Side-chain swaps in a minibinder against a Bet v I/Major latex protein domain

The target is a Bet v I/Major latex protein domain-containing protein from Ranunculaceae.

Target sequence: MATETSKLEIAKEVKCSPHKFYEMIKYTLHHLPTVCPELVPGADIIEGDGESVGTVRLWKYVIPGTTEILEGKEKTEVIDDENMLLVLDIYEGDHTDRYARFVIKIQVIPKGEGSLVKVTLEYGKAKEGVSDPHHYMDLFAKITDKLEAHLIAQA

Starting minibinder, 91 residues: GEEQEELDNAIEAELKAQMAEIWLAMVEDHEEYEAVAAEHAAAGGEEAEELAARMEELAEIWKEMLPRLLVVWRRYKEQKRRKKEREEEEQ

Computed backbone of the complex, before any changes:
């Protein structure tokens, strides 16, 4: 049986230096509960140093418009500093009831004096009748907005 | 059976309701924190000190409520696990 992989993508312009935004997501993802606790109430490093390929994090998150805390384990698969790209494999968690593959790619692209933040979700559906994960893309978009606001406030 | 399934669904629903109640209160606390923080950014002197103290109070409420939420959340996750095991045994 062939494994099908689908993809959703958002791109958001942010009024932040590309390098500062990239360094924030590369080094301080575990601080999301401080930045946007209403979206990400938990983010714990459970393996690795938080800065290297192979870092494993346990995430607790809430889909916008809902009240259920969901959990996921994420491993950092790629850190590409030249292209300001992170690849995160969400290999275990509540999403696996509906999705078999769940890989998040975050790329920061210089644009004018700011940045274009591109978030791509590659996924497979675990069973028939599963909807595309637009609710996860909504979450990622809101997290990106919170990170932008956080960086602007620190400037 | 049908009686066990109804009991499982009722327990799950009650735990979800408890989580939702605590979570919504935490969100209200956080929304006020953000509103006070915006006011603080524009304030000076004694007003800024009072607003900073209020922000600290709101942050402490979050810190107090989160463990309570997580207790209910762990019970919910365990109930879902037990329900899934029973469904698999009945098949």

All structures and effects described here come from computation, and none has been measured by experiment.

Candidate 1 is E6A/I61R, and its predicted hold on the target is much weaker than the starting design's. Neither binder position, 6 in the first helix or 61 in the second, touches the target steadily before or after. Elsewhere, binder Lys80 loses its salt bridge to target Glu68. The harm may be indirect, through the way the helices sit, but it cannot be assigned to either swap. The starting sequence remains the working design.

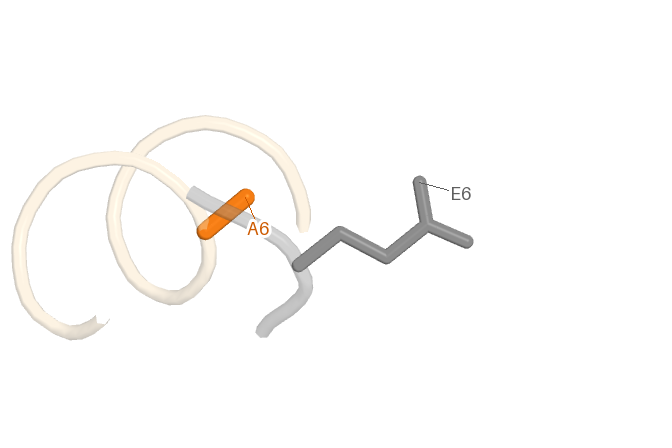
Close-up of E6A, with the old side chain gray and the new one orange; target residues, blue when present, are too distant to be drawn. In every panel, a dashed line is a polar contact in that particular model; some don't hold up in repeat predictions, and the text doesn't count them.

Candidate 2, E60G, probably impairs binding severely. Binder Glu60 has no steady contact with the target, and neither does its replacement, so the contacts offer no explanation. Glycine makes a backbone more flexible and may unsettle the second helix. The swap is dropped.

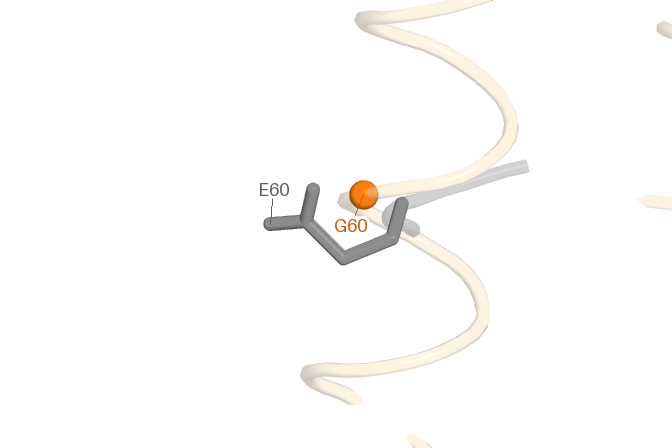
Close-up of E60G, with no target residue near enough to be drawn.

Candidate 3 is E34L/L70I/Y76F. Judged against the working design, its modelled hold is far looser. Beforehand, binder Glu34 forms a salt bridge with target Lys146, binder Leu70 rests against target Lys60, and binder Tyr76 packs against and hydrogen-bonds to target Glu68. The variant cannot be placed reliably on the target, so its contacts are unknown. Removing a charge and a hydroxyl eliminates two polar links, a plausible cause, though the branched isoleucine could also contribute. All three swaps are dropped.

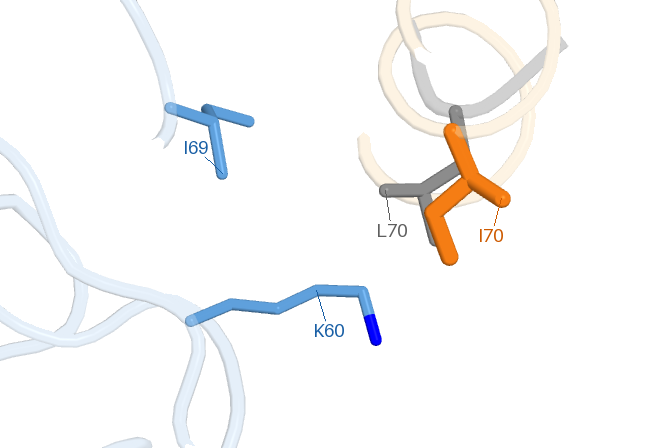
L70I beside target Lys60 and Ile69, with the variant laid onto the earlier design's pose.

Candidate 4 is mutant L24K/H30R/K77L; predicted binding is greatly diminished. In the working design, binder Leu24 lies against target Thr67, binder His30 meets target Pro37 and hydrogen-bonds to Glu38, and binder Lys77 pairs with target Asp94. No trustworthy binding arrangement emerges after the swaps. Arginine might seem a good partner for an acidic residue, but three contact sites change at once and their effects cannot be separated. The working design stands.

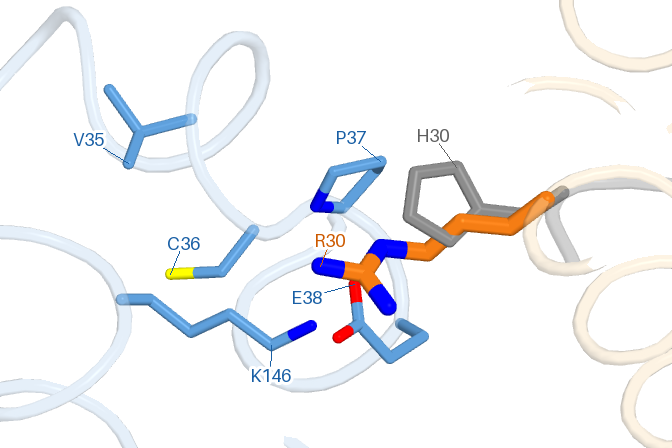
H30R, overlaid on the earlier design's pose, near target Pro37, Glu38 and Lys146.

In candidate 5, the L69K variant, the binder's computed hold is much weaker. Binder Leu69 makes a hydrophobic contact with Ile69 in a target loop, and with lysine there the model finds no convincing placement. A charge probably fits badly against that nonpolar side chain. Leucine stays.

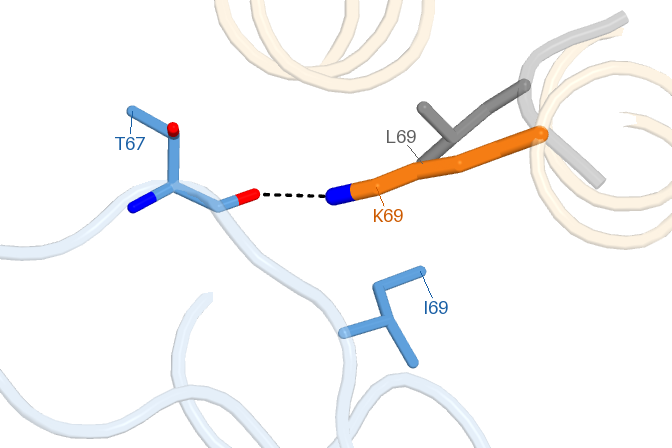
L69K with target Thr67 and Ile69.

Candidate 6, W23R, is expected to impair binding greatly. Binder Trp23 spans target Glu38, Pro41, Val62 and Thr67, linking two stretches of loop. With arginine, the binder's position becomes uncertain. The likely reason is that a flexible, charged chain cannot replace a broad aromatic ring against proline and valine. Tryptophan stays.

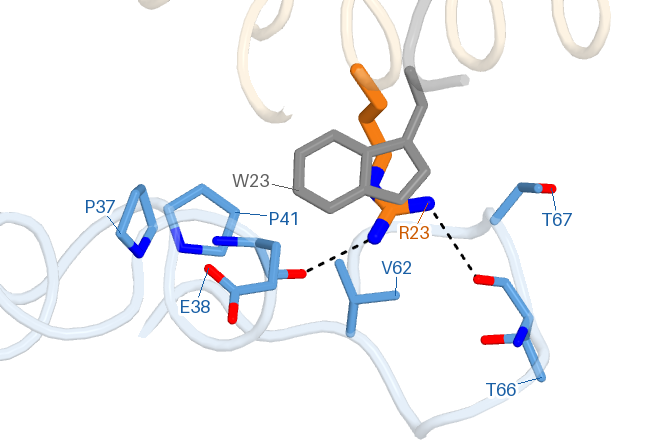
W23R among target Glu38, Pro41, Val62 and Thr67.

Candidate 7 is W73H/R75K/K77Q. Compared with the working design, its predicted hold is firmer. Binder His73 keeps the tryptophan's contacts with target Lys60, Ile69 and Glu71, including the hydrogen bond to the Ile69 backbone. Binder Gln77 trades a salt bridge to target Asp94 for a hydrogen bond and adds packing against Glu71, while position 75 has no steady contact either way. Elsewhere, binder Met19 now reaches target Glu68 and Ile69, binder Trp23 reaches Ile69 too, and binder Ala20 leaves target Thr67. The smaller ring may let the loop settle differently, although the gain belongs to the set. All three swaps enter the working design.

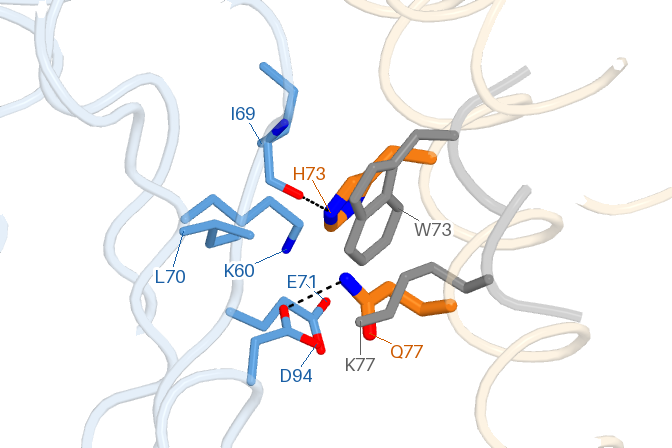
W73H and K77Q facing target Lys60, Ile69, Glu71 and Asp94.

Candidate 8 is mutant M19Q/L69V; modelled binding is enhanced. Binder Gln19 keeps the methionine's contact with target Ile69 but not with Glu68. Binder Val69 still packs against target Ile69, and binder His73 gains a hydrogen bond to target Glu71. Together with the lysine result, this suggests that binder position 69 accepts a smaller side chain if it remains nonpolar. Neither swap is tested alone, and both are carried forward.

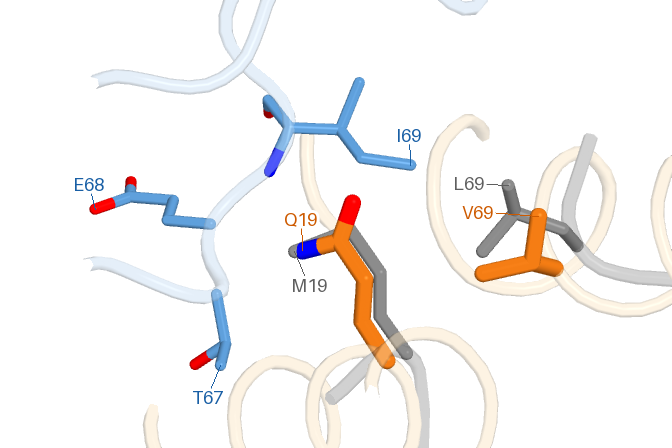
M19Q and L69V alongside target Thr67, Glu68 and Ile69.

In candidate 9, the E12D variant, the predicted hold on the target is stronger. Binder residue 12 has no steady target contact in either form, yet contacts shift elsewhere. Binder Gln19 gains packing against target Glu68 and binder Ala20 returns to target Thr67, while Glu68 loses a salt bridge from binder Lys16 and a hydrogen bond from binder Tyr76. A small adjustment of the first helix is possible, but this mixed exchange does not clearly explain the gain. Asp12 joins the working design.

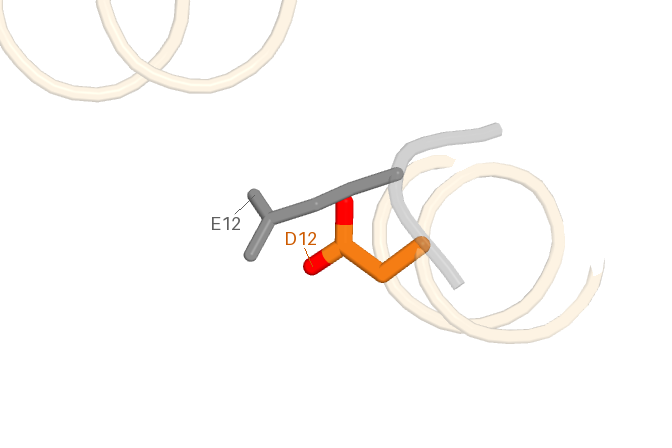
Close-up of E12D, with no target residue within drawing distance.

Candidate 10, A20G/L70D, is predicted to impair binding. Without the alanine's methyl group, binder Gly20 only grazes target Thr67, and neighbouring Gln19 loses its packing against target Glu68. Binder Asp70 replaces the leucine's packing against target Lys60 with a salt bridge. The new charge pair apparently does not make up for lost packing or a more flexible helix. Neither swap is kept.

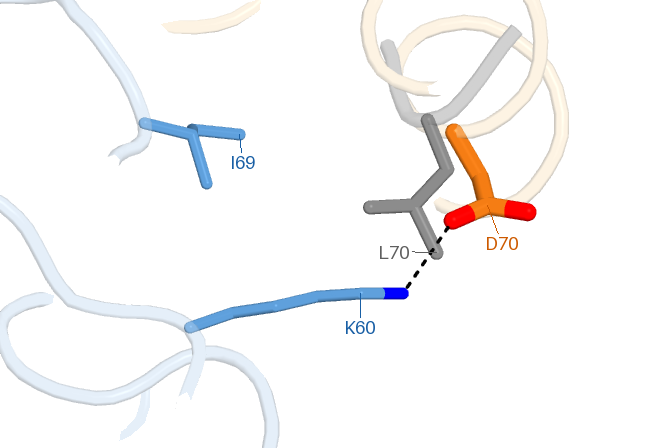
L70D with target Lys60 and Ile69.

Candidate 11 is Q19M/E34T/K80R. Against the working design, its computed hold is far looser. Binder Gln19 hydrogen-bonds to the backbone of target Ile69 in the working design; methionine packs against Glu68 and Ile69 but lacks that bond. Binder Thr34 escapes the like charge of target Glu38 but gives up the salt bridge to Lys146. Binder Lys80 pairs with target Glu68 and Asp94, whereas arginine pairs with Asp94 and Asp97. Any of these lost polar links could matter, and the set is dropped.

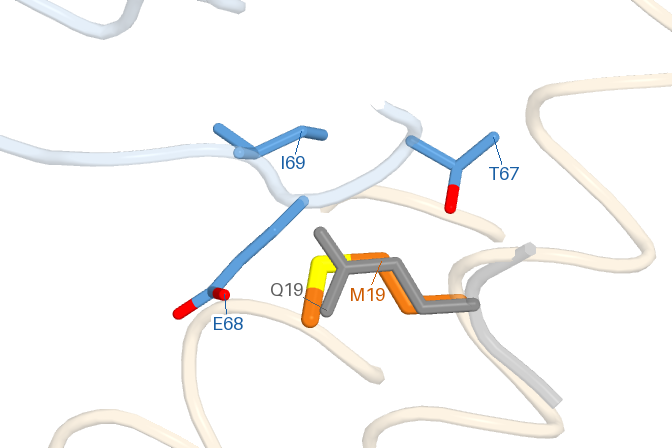
Q19M next to target Thr67, Glu68 and Ile69.

Candidate 12 is mutant Q19N/Q77T; expected binding is sharply diminished. Binder Asn19 only brushes target Thr67 and Ile69, without the backbone hydrogen bond. Binder Thr77 scarcely reaches target Glu71 and no longer bonds to Asp94. Binder Met26, Val27 and Trp62 gain contacts with target Pro37, Glu38 and Thr34 respectively, while binder Trp23 and Val69 leave target Ile69 and binder His30 stops packing against Glu38. Both replacements are polar but seem too short for their partners. The glutamines stay.

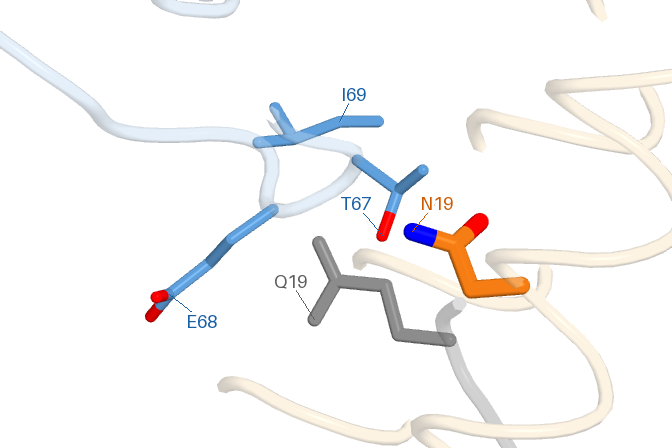
Q19N next to target Thr67, Glu68 and Ile69.

In candidate 13, the L24K/Y76K/Q77E variant, the modelled hold is weaker. Binder Lys24 lies against target Thr67 as leucine does. Binder Lys76 keeps the tyrosine's packing against target Glu68 and adds a salt bridge, but binder Lys80 and Gln19 lose their contacts with that residue. Binder Glu77 puts a negative charge beside target Glu71 and Asp94, where glutamine packs and hydrogen-bonds. Repulsion is a likely contributor, and the working design is unchanged.

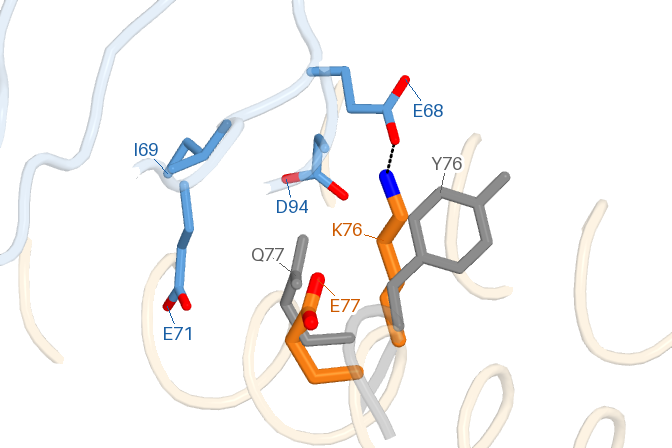
Q77E and Y76K near target Glu68, Glu71 and Asp94.

Candidate 14, A20S/E34D/H73W, is computed to impair binding. Binder Ser20 adds a hydrogen bond to its contact with target Thr67, and binder Asp34 retains both the bridge to target Lys146 and the closeness to Glu38. Binder Trp73 packs as histidine does but lacks its hydrogen bond to target Glu71. Nearby, binder Tyr76 loses target Glu68, and binder Gln77 loses Glu71 and Asp94. The larger ring may hold these neighbours away, though it is not tested alone. No swap is retained.

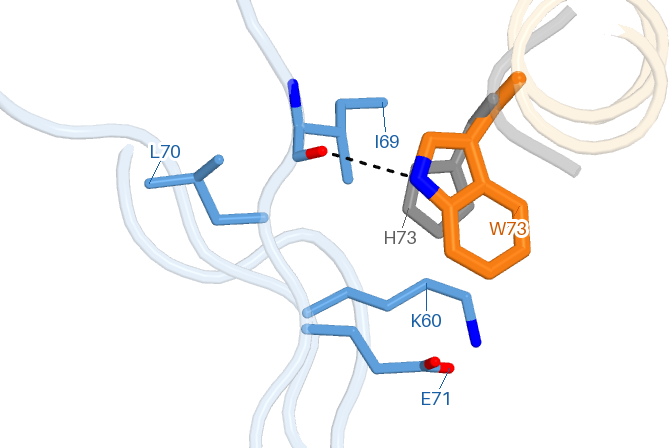
H73W against target Lys60, Ile69, Leu70 and Glu71.

Candidate 15 is E34Y/K84Q. Relative to the working design, its predicted hold is much looser. Binder Tyr34 exchanges the salt bridge to target Lys146 for a hydrogen bond to the Val35 backbone, and binder Gln84 loses the lysine's faint contact with target Thr96. Binder Leu66 gains target Pro41, but binder Gln19 loses target Glu68 and Ile69, and binder Trp23 also leaves Ile69. Each candidate lacking an acid at binder position 34 fares much worse, which points to the salt bridge, although other swaps are always present. Both swaps are dropped.

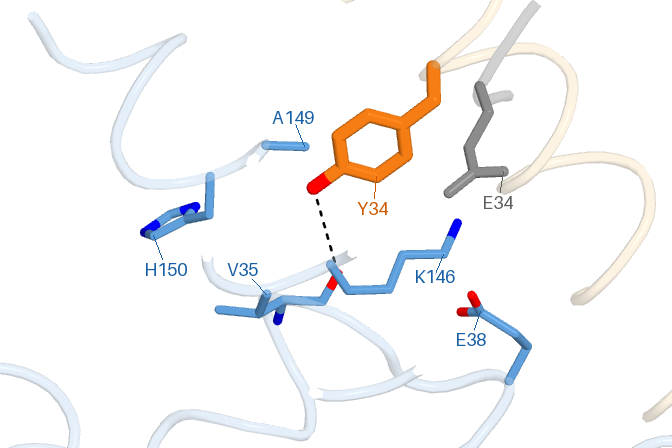
E34Y among target Val35, Glu38, Lys146 and His150.

Candidate 16 is mutant Q77K; predicted binding is diminished. Binder Lys77 restores the salt bridge to target Asp94 in place of a hydrogen bond, but loses the packing against Glu71. Binder Gln19 and Tyr76 also stop packing against target Glu68, and binder Trp23 against target Ile69. This single swap isolates a preference for glutamine over lysine here, perhaps because the neutral amide better preserves the surrounding fit. Gln77 stays.

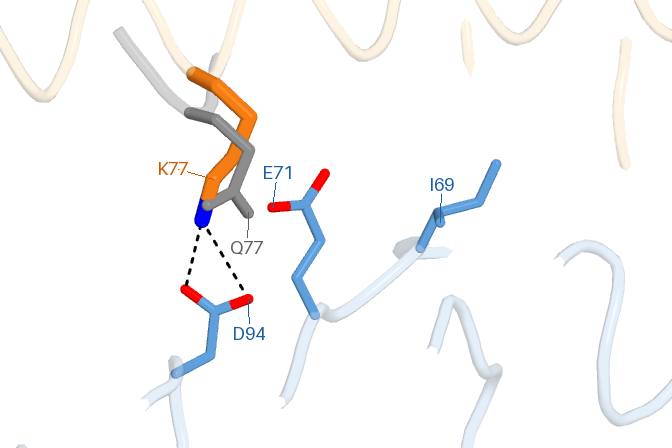
Q77K with target Ile69, Glu71 and Asp94.

The best design overall is candidate 9, which carries E12D/M19Q/L69V/W73H/R75K/K77Q. Its predicted binding is far better than the starting design's, and its interface is modelled with confidence.

Final sequence: GEEQEELDNAIDAELKAQQAEIWLAMVEDHEEYEAVAAEHAAAGGEEAEELAARMEELAEIWKEMLPRVLVVHRKYQEQKRRKKEREEEEQ

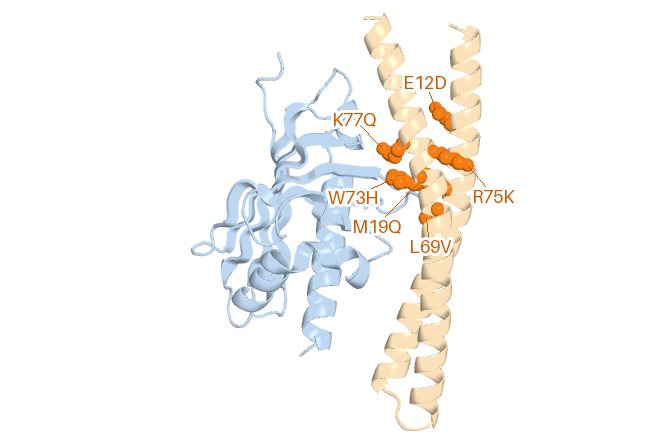
The whole final complex, with the target pale blue, the binder pale orange and the side chains that differ from the start as orange spheres.

The predictions favor a binder whose two helices grip the target's loops around Pro37 to Pro41 and Thr67 to Ile69. The packing comes from a broad aromatic ring at binder Trp23 and a nonpolar residue such as valine at binder position 69. It is supported by binder Ala20 and Leu24 on target Thr67, binder His30 and Trp62 around target Pro37, and binder Leu70 on target Lys60.

Around that packing, they favor polar side chains of suitable reach: binder Gln19 for the backbone of target Ile69, compact His73 for that backbone and target Glu71, and neutral Gln77 for target Glu71 and Asp94. An acid at binder position 34 pairs with target Lys146, and binder Lys80 pairs with target Glu68 and Asp94. Single swaps support the interface preferences at positions 23, 69 and 77; the others rest on combined swaps or modelled contacts alone.

The predictions disfavor positive charge at binder positions 23 and 69 and lysine at 77. Less certainly, they disfavor an acid at 77, shorter side chains at 19 and 77, and loss of the acid at 34. An added salt bridge does not guarantee a predicted gain when packing is lost with it. Helix positions outside the interface also deserve care, since aspartate at 12 improves computed binding and glycine at 60 greatly weakens it.